# Minibinder edits against UPF0225 protein SAMN02745165_02577

The target is the bacterial UPF0225 protein SAMN02745165_02577.

Target sequence: MLNMTEECPCCSGKQYAECCGPFHRGEAVAKTAEQLMRSRFSAYAKKDIDYLYQTTHPNKRDENFRTEMEAWANRAEFTDLEILGKKQGGALDKEGKVEFIAYYRQFGEEKQMHELSRFKRYQKRWVYVDGVIE

Starting binder sequence: DKERRKIYSEYILRLFKYMDEYAETGSREILEKASDLAEELIRLMERNGDSPSSMGFLSFALFFILSFLSSALQ

A model of the two together, with the target as the first chain:
Amino acid sequence: MLNMTEECPCCSGKQYAECCGPFHRGEAVAKTAEQLMRSRFSAYAKKDIDYLYQTTHPNKRDENFRTEMEAWANRAEFTDLEILGKKQGGALDKEGKVEFIAYYRQFGEEKQMHELSRFKRYQKRWVYVDGVIE
Amino acid sequence: DKERRKIYSEYILRLFKYMDEYAETGSREILEKASDLAEELIRLMERNGDSPSSMGFLSFALFFILSFLSSALQ
């Protein structure tokens, strides 16, 4: 019997198939900045570079983007996500910020990264713009 | 702007190469070279008025590299 109950890597408490999976399969688009951020964390955990590329603002992508993403995504194992706060980013907003801690393992050592990330609409879809590591 | 990001990106890729080489050799010399290169990148960013902690995905990659170097050099 196939295991259809994989928990979503974004730590929402939902199953992947009912949380970030539809976004990764192109069946739905994130409706809020938080949804986008969670879907991108899941993409990092699953090493889905195409999704990360597609959801990054075009002005923030250069010719090395995919190679860079592959390089460090393949050297980190993302394990947990904690949302600390949000500013705007709702379904009717055009911009939003999400503050979070990402937990990961790097060469067997537990690490964390605290970021305040900025999101905007680009052609009606939420995309990641940039962030500040705290 | 994009040209500066391309230059920073090339440093990041070289740094990952040092990390791979360290994983294969265990060489402290490689770690020291990587540390020197990371410092060079940070100084270049600062000279250009770019904050190492606010360059988006470049900052993420640099943060991961610095965390690795700090742990490995101890």
């Amino acid at each position: 019997m196939l295991n259809m109950t994989e928990e979503c890597p974004c730590c929402s408490g939902k199953q992947y198939a009912e949380c970030c999976g539809p976004f990764h399969r192109g069946e739905a688009v994130a409706k809020t900045a938080e949804q986008l951020m969670r879907s991108r964390f899941s993409a990092y955990a699953k090493k889905d570079i195409d999704y990360l590329y597609q959801t990054t603002h075009p002005n923030k992508r250069d010719e090395n983007f995919r190679t860079e993403m592959e390089a460090w995504a393949n050297r980190a194992e993302f394990t947990d996500l904690e949302i600390l706060g949000k500013k705007q980013g709702g379904a009717l907003d055009k911009e939003g910020k999400v503050e979070f801690i990402a937990y990961y393992r790097q060469f067997g050592e537990e690490k964390q990264m605290h970021e305040l990330s900025r999101f905007k609409r680009y052609q009606k879809r939420w995309v990641y713009v940039d962030g500040v590591i705290e | 702007d994009k040209e500066r990001r391309k230059i920073y990106s090339e440093y990041i890729l070289r740094l990952f190469k040092y990390m791979d080489e360290y994983a294969e050799t265990g060489s402290r010399e490689i770690l020291e070279k990587a540390s020197d290169l990371a410092e060079e990148l940070i100084r270049l960013m600062e000279r250009n008025g770019d904050s190492p902690s606010s360059m988006g995905f470049l900052s993420f990659a640099l943060f991961f590299i610095l965390s690795f170097l700090s742990s490995a050099l101890q």

All structures and binding changes described here are computed predictions, not measurements.

## F64N

F64N appears detrimental to predicted binding. In binder helix 3, F64 sits against the target aromatics W72, F78 and Y104. Asparagine hydrogen-bonds to target Q106 but reaches only W72 of these rings, suggesting a cost from lost nonpolar contact. The starting sequence remains the working design.

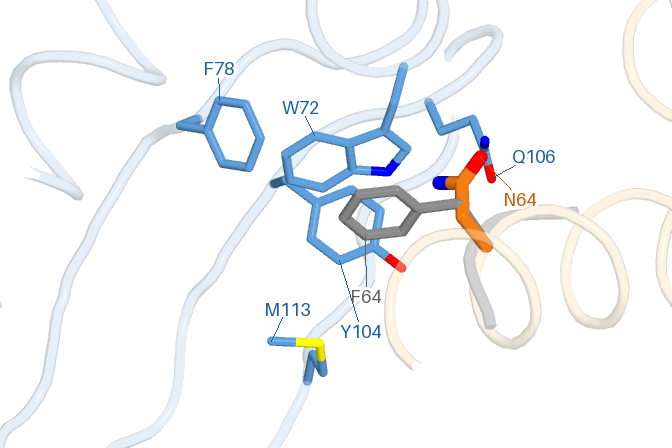
F64N, with the old side chain in gray, the new in orange, and target residues including W72, F78 and Y104 in blue. Dashes in these pictures mark polar contacts in a single prediction; a bond that most other predictions lack is treated as absent in the text.

## R5H/A61F

With R5H/A61F in place, the binder is predicted to bind about as before. In helix 1, H5 replaces an arginine near the like-charged target K60 and hydrogen-bonds to target D62. In helix 3, F61 extends alanine's contact with target W72 to E68 and M69. Binder S53 loses its backbone hydrogen bond to target I133, so gains and losses may cancel. Neither edit is kept.

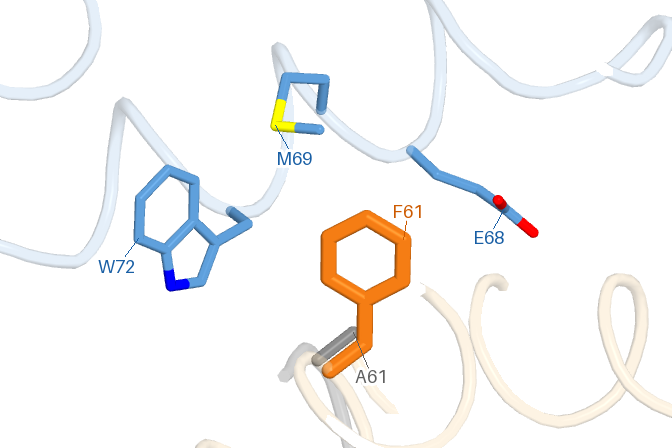
A61F beside target E68, M69 and W72.

## F64H

The F64H mutant, modelled with the target, is seemingly a weaker binder. Histidine stays against target W72 and Y104 and hydrogen-bonds to both, but no longer reaches F78. As with asparagine, a polar group seems a poor match for this aromatic patch, and F64 stays.

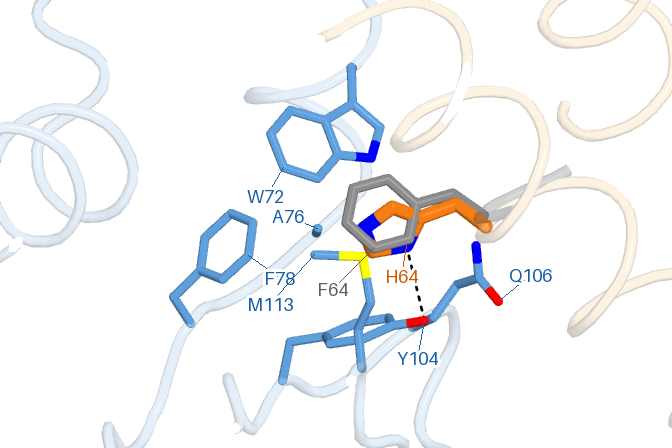
F64H among target W72, F78, Y104 and Q106.

## F64L

Checked computationally, F64L makes little difference and is not retained. Leucine also loses target F78, while keeping W72 and Y104 and adding A76. Set beside asparagine and histidine, it suggests that position 64 depends on hydrophobic character more than on a ring or on reaching F78.

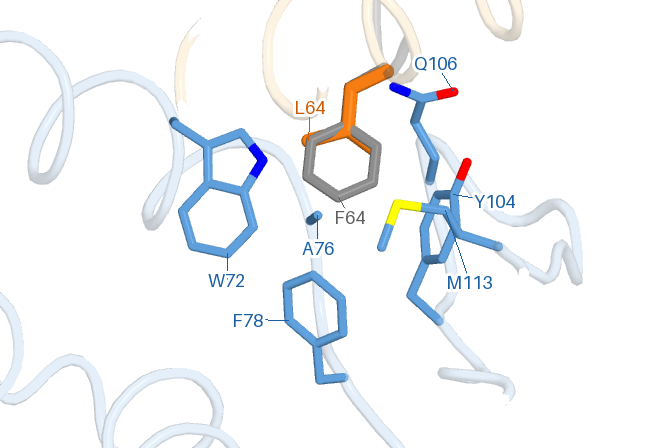
F64L among target W72, A76, F78 and Y104.

## R5Q/D20Q

Under R5Q/D20Q, interaction with the target is predicted to be disfavored. In helix 1, Q5 removes the positive charge near target K60, while Q20 gives up aspartate's salt bridge to target R75. Both glutamines only graze the target. The lost bridge is a plausible cause, though D20Q is not tested alone. Both edits are dropped.

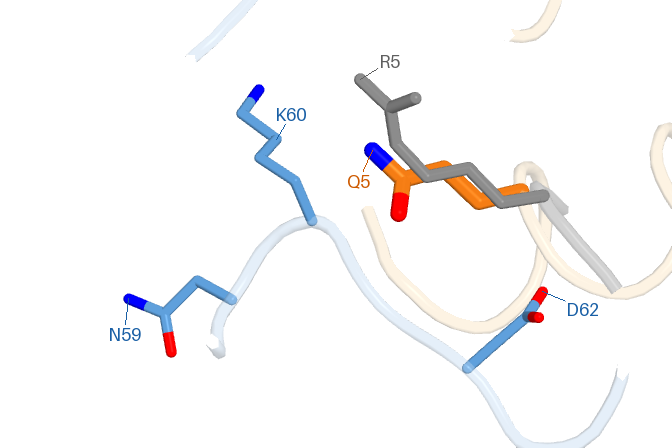
R5Q near target N59, K60 and D62.

## L13K/S59E

Applied to the working design, L13K/S59E is neutral for predicted binding and is set aside. In helix 1, lysine abandons leucine's contacts with target T67 and E68. In helix 3, E59 rests against target I133, which serine hardly reaches. Either the leucine contributes little or the edits offset each other.

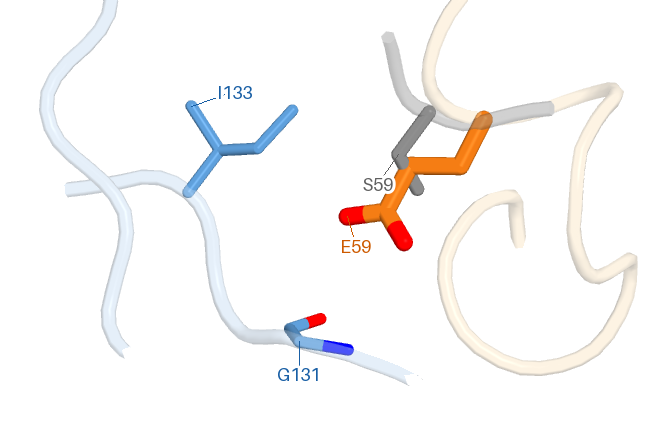
S59E beside target G131 and I133.

## K2L/S9A

K2L/S9A appears inconsequential for modelled binding and is not kept. Early in helix 1, L2 settles against target N59 and R61, which lysine only brushes. A9 touches target E68 but forfeits serine's hydrogen bonds to N64 and E68, which seem dispensable in this combination.

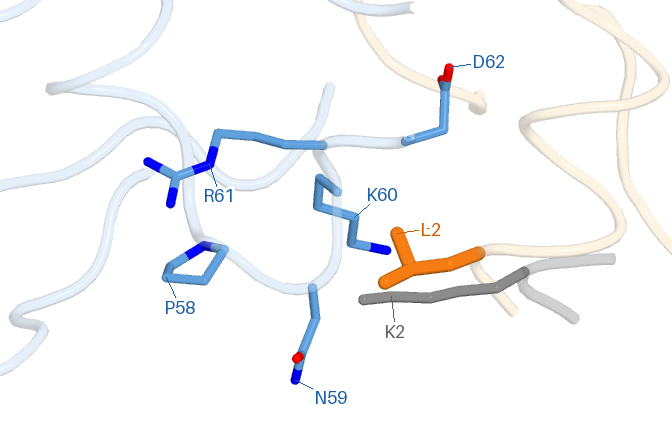
K2L alongside the target loop from P58 to D62.

## S9L/L13H

Once S9L/L13H is introduced, expected binding is essentially unchanged. L9 lies against target N64 and E68 without serine's hydrogen bonds, H13 finds no stable partner, and binder K6 loses its salt bridge to target E63. This stretch of helix 1 seems fairly tolerant. Neither edit is carried forward.

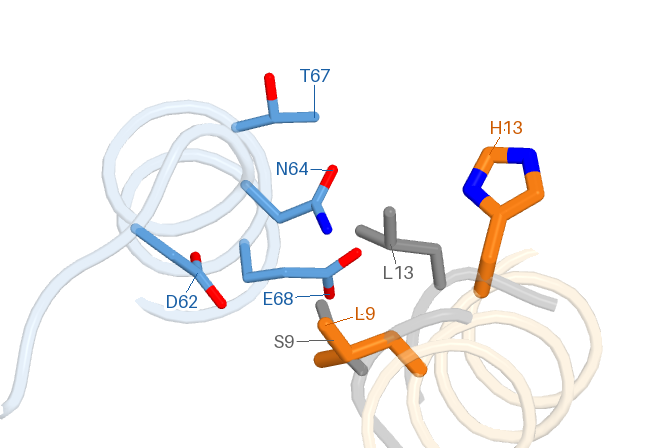
S9L/L13H facing target D62, N64, T67 and E68.

## K6N/F57G

Modelled in the complex, the K6N/F57G mutant seems no different as a binder and is set aside. N6 surrenders the salt bridge to target E63, and G57 removes the helix 3 ring lying against target F65 and M69. Those contacts may matter little, or binder F64 may compensate as it trades target F78 for closer contact with R75, A76 and Q106.

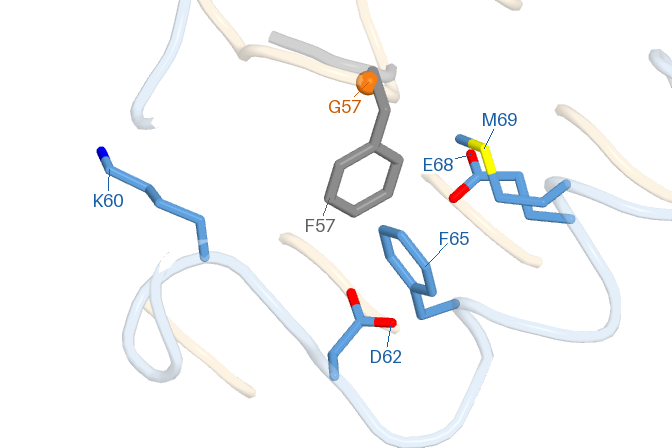
F57G opposite target F65, E68 and M69.

## F63H

By computation, F63H looks like an even exchange and is not adopted. Histidine preserves this helix 3 position's contacts with M113 and I133 on the target strands, which may explain the tolerance. Nearby, binder F60 shifts from target E115, Y128 and I133 toward Y44 and F78.

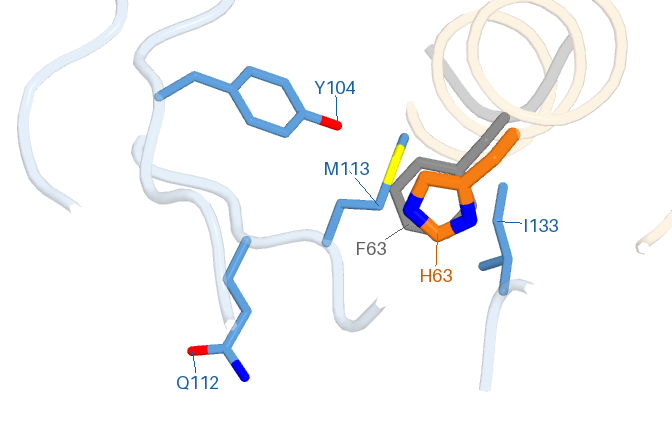
F63H beside target M113 and I133.

## F60Q

Under F60Q, predicted interaction with the target is strongly favored. In helix 3, F60 contacts target W72, M113, E115, Y128 and I133, but its ring offers no conventional hydrogen bond to the polar groups there. Glutamine keeps most of this packing and hydrogen-bonds to target Y44, E115 and Y128. Its amide, both donor and acceptor, probably satisfies the tyrosine hydroxyls and the carboxylate in a way phenylalanine cannot. This mutant becomes the working design.

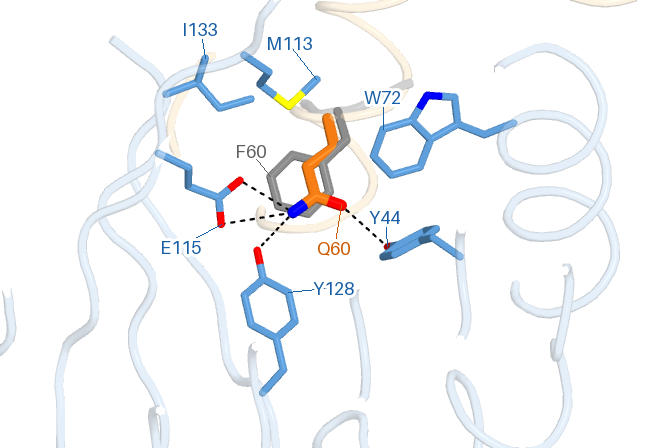
F60Q among target Y44, W72, M113, E115, Y128 and I133.

## S54E

Added to the new working design, S54E leaves predicted binding about level and is not retained. The loop serine only skims target D130, G131 and V132, whereas glutamate leans on V132. It gains no charged partner, which may be why the extra reach adds little.

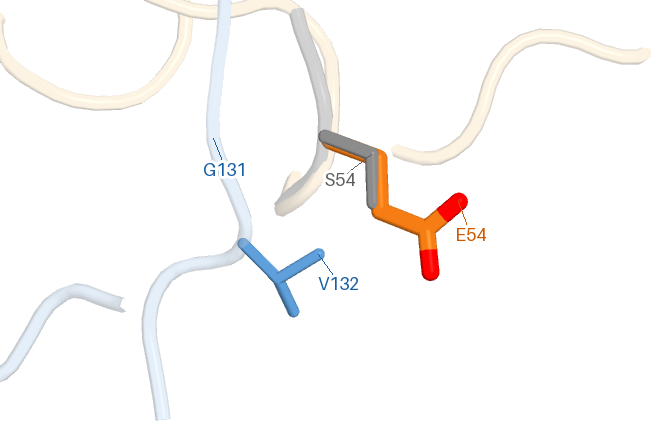
S54E near target G131 and V132.

## F68L

F68L appears harmful to predicted binding. Late in helix 3, both side chains contact target Q106 and F107, so the partners alone do not explain the decline. The broader aromatic face may cover them better, and F68 stays.

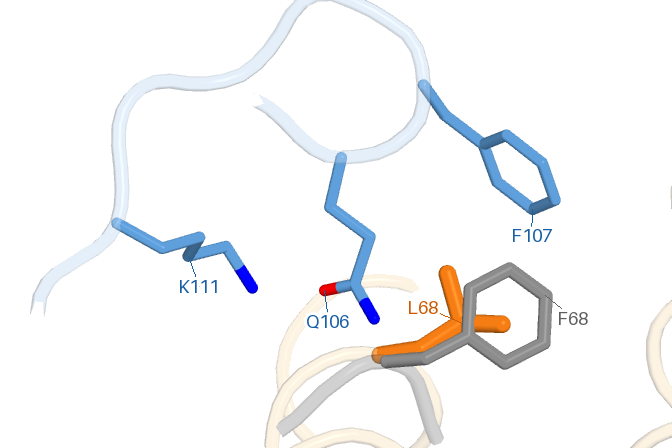
F68L beside target Q106, F107 and K111.

## S9E/F63D

With S9E/F63D, the binder is expected to hold the target more loosely. In the working design, S9 hydrogen-bonds to target D62, N64 and E68; glutamate instead brings negative charge close to D62 and E68. D63 still meets target M113 and I133, but sets a carboxylate against nonpolar side chains. Repulsion, the cost of shielding a charge from water, or both may be responsible. The pair is discarded.

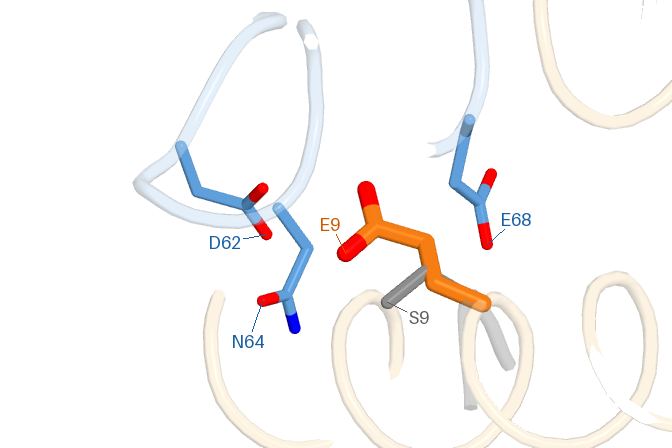
S9E facing target D62, N64 and E68.

## F63H with Q60 present

The F63H mutant, now modelled with Q60, again seems no stronger or weaker. Histidine maintains contact with target M113 and I133 and adds a hydrogen bond to the backbone of target Q112. That bond may merely repay the cost of a more polar ring. F63 is retained.

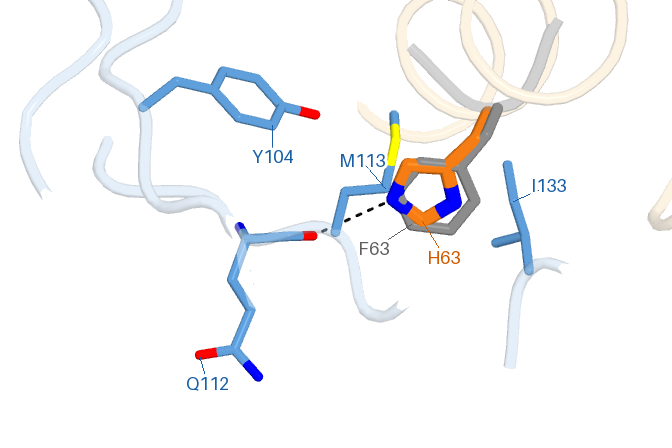
F63H with target Q112, M113 and I133.

## S53N/F57A

Assessed computationally, S53N/F57A looks like an upgrade. In the binder loop, N53 preserves the backbone-to-backbone hydrogen bond with target I133, adds a side-chain bond to that backbone and nestles against the residue. A57 still touches target F65 and M69 but loses the ring's contact with E68. Elsewhere, binder R5 gains a hydrogen bond to the backbone of target K60. A better-anchored loop or reduced bulk could help, but neither edit is isolated. Both enter the working design.

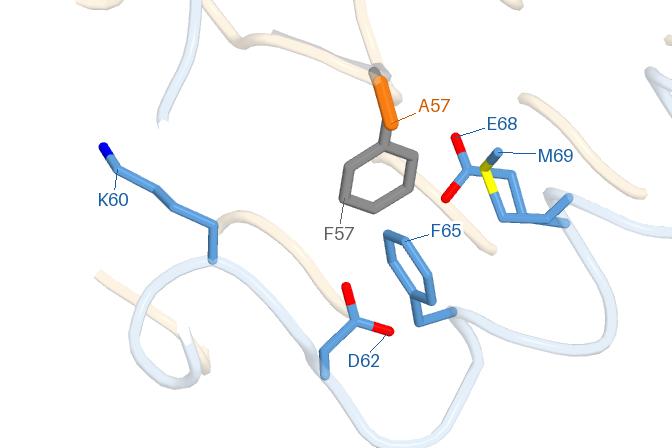
F57A opposite target F65, E68 and M69.

## N53Y/S67E

Under N53Y/S67E, predicted interaction is largely unaffected. Y53 keeps only the backbone-to-backbone bond to target I133. In helix 3, E67 exchanges serine's side-chain hydrogen bond with target K111 for a salt bridge and closer packing. That gain may balance the loss in the loop, and neither edit is kept.

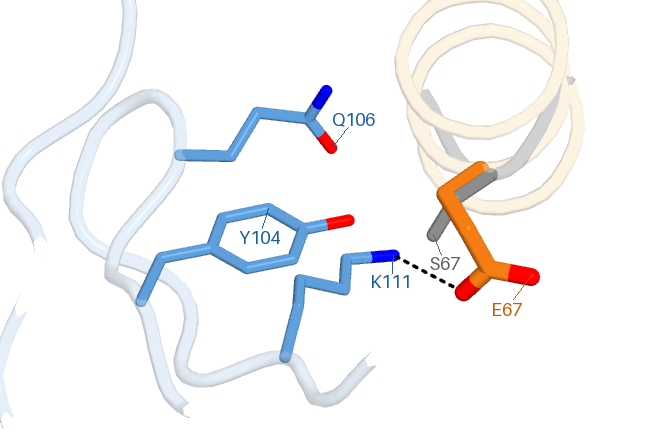
S67E near target Y104, Q106 and K111.

## Final design: S53N/F57A/F60Q

The best design carries S53N/F57A/F60Q and is predicted to bind far better than the starting binder.

Final binder sequence: DKERRKIYSEYILRLFKYMDEYAETGSREILEKASDLAEELIRLMERNGDSPNSMGALSQALFFILSFLSSALQ

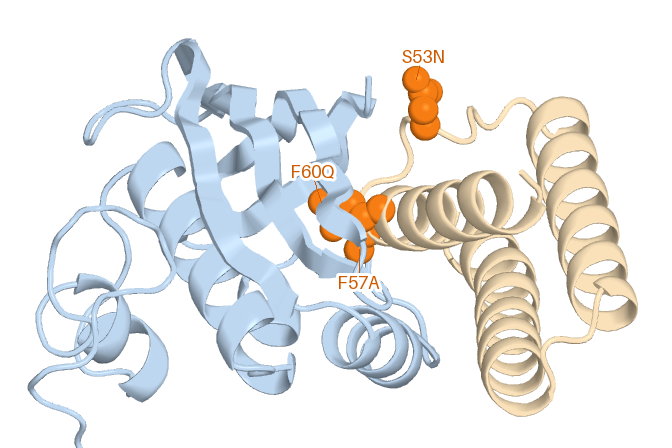
The final complex, with the target in pale blue, the binder in pale orange and the S53N/F57A/F60Q side chains as orange spheres.

The predictions favor a helix 3 that matches polar and nonpolar patches separately. The clearest preference is for glutamine at binder position 60, hydrogen-bonding to target Y44, E115 and Y128. Position 64 suits a hydrophobic side chain, phenylalanine or leucine, against target W72 and Y104, while position 68 prefers phenylalanine beside target F107. Position 63 accepts phenylalanine or histidine over target M113 and I133. Asparagine at 53, bonded to target I133, and a small alanine at 57 are favored as a pair.

Helix 1 tolerates more variation, though the best design keeps D20 paired with target R75 and an uncharged residue at 9. Binder F16 lies against target A71, W72 and R75, but its importance is untested. The predictions argue against asparagine or histidine at 64 and leucine at 68. Less certainly, because the evidence comes from paired edits, they also argue against acids at 9 and 63 and against losing the D20 salt bridge.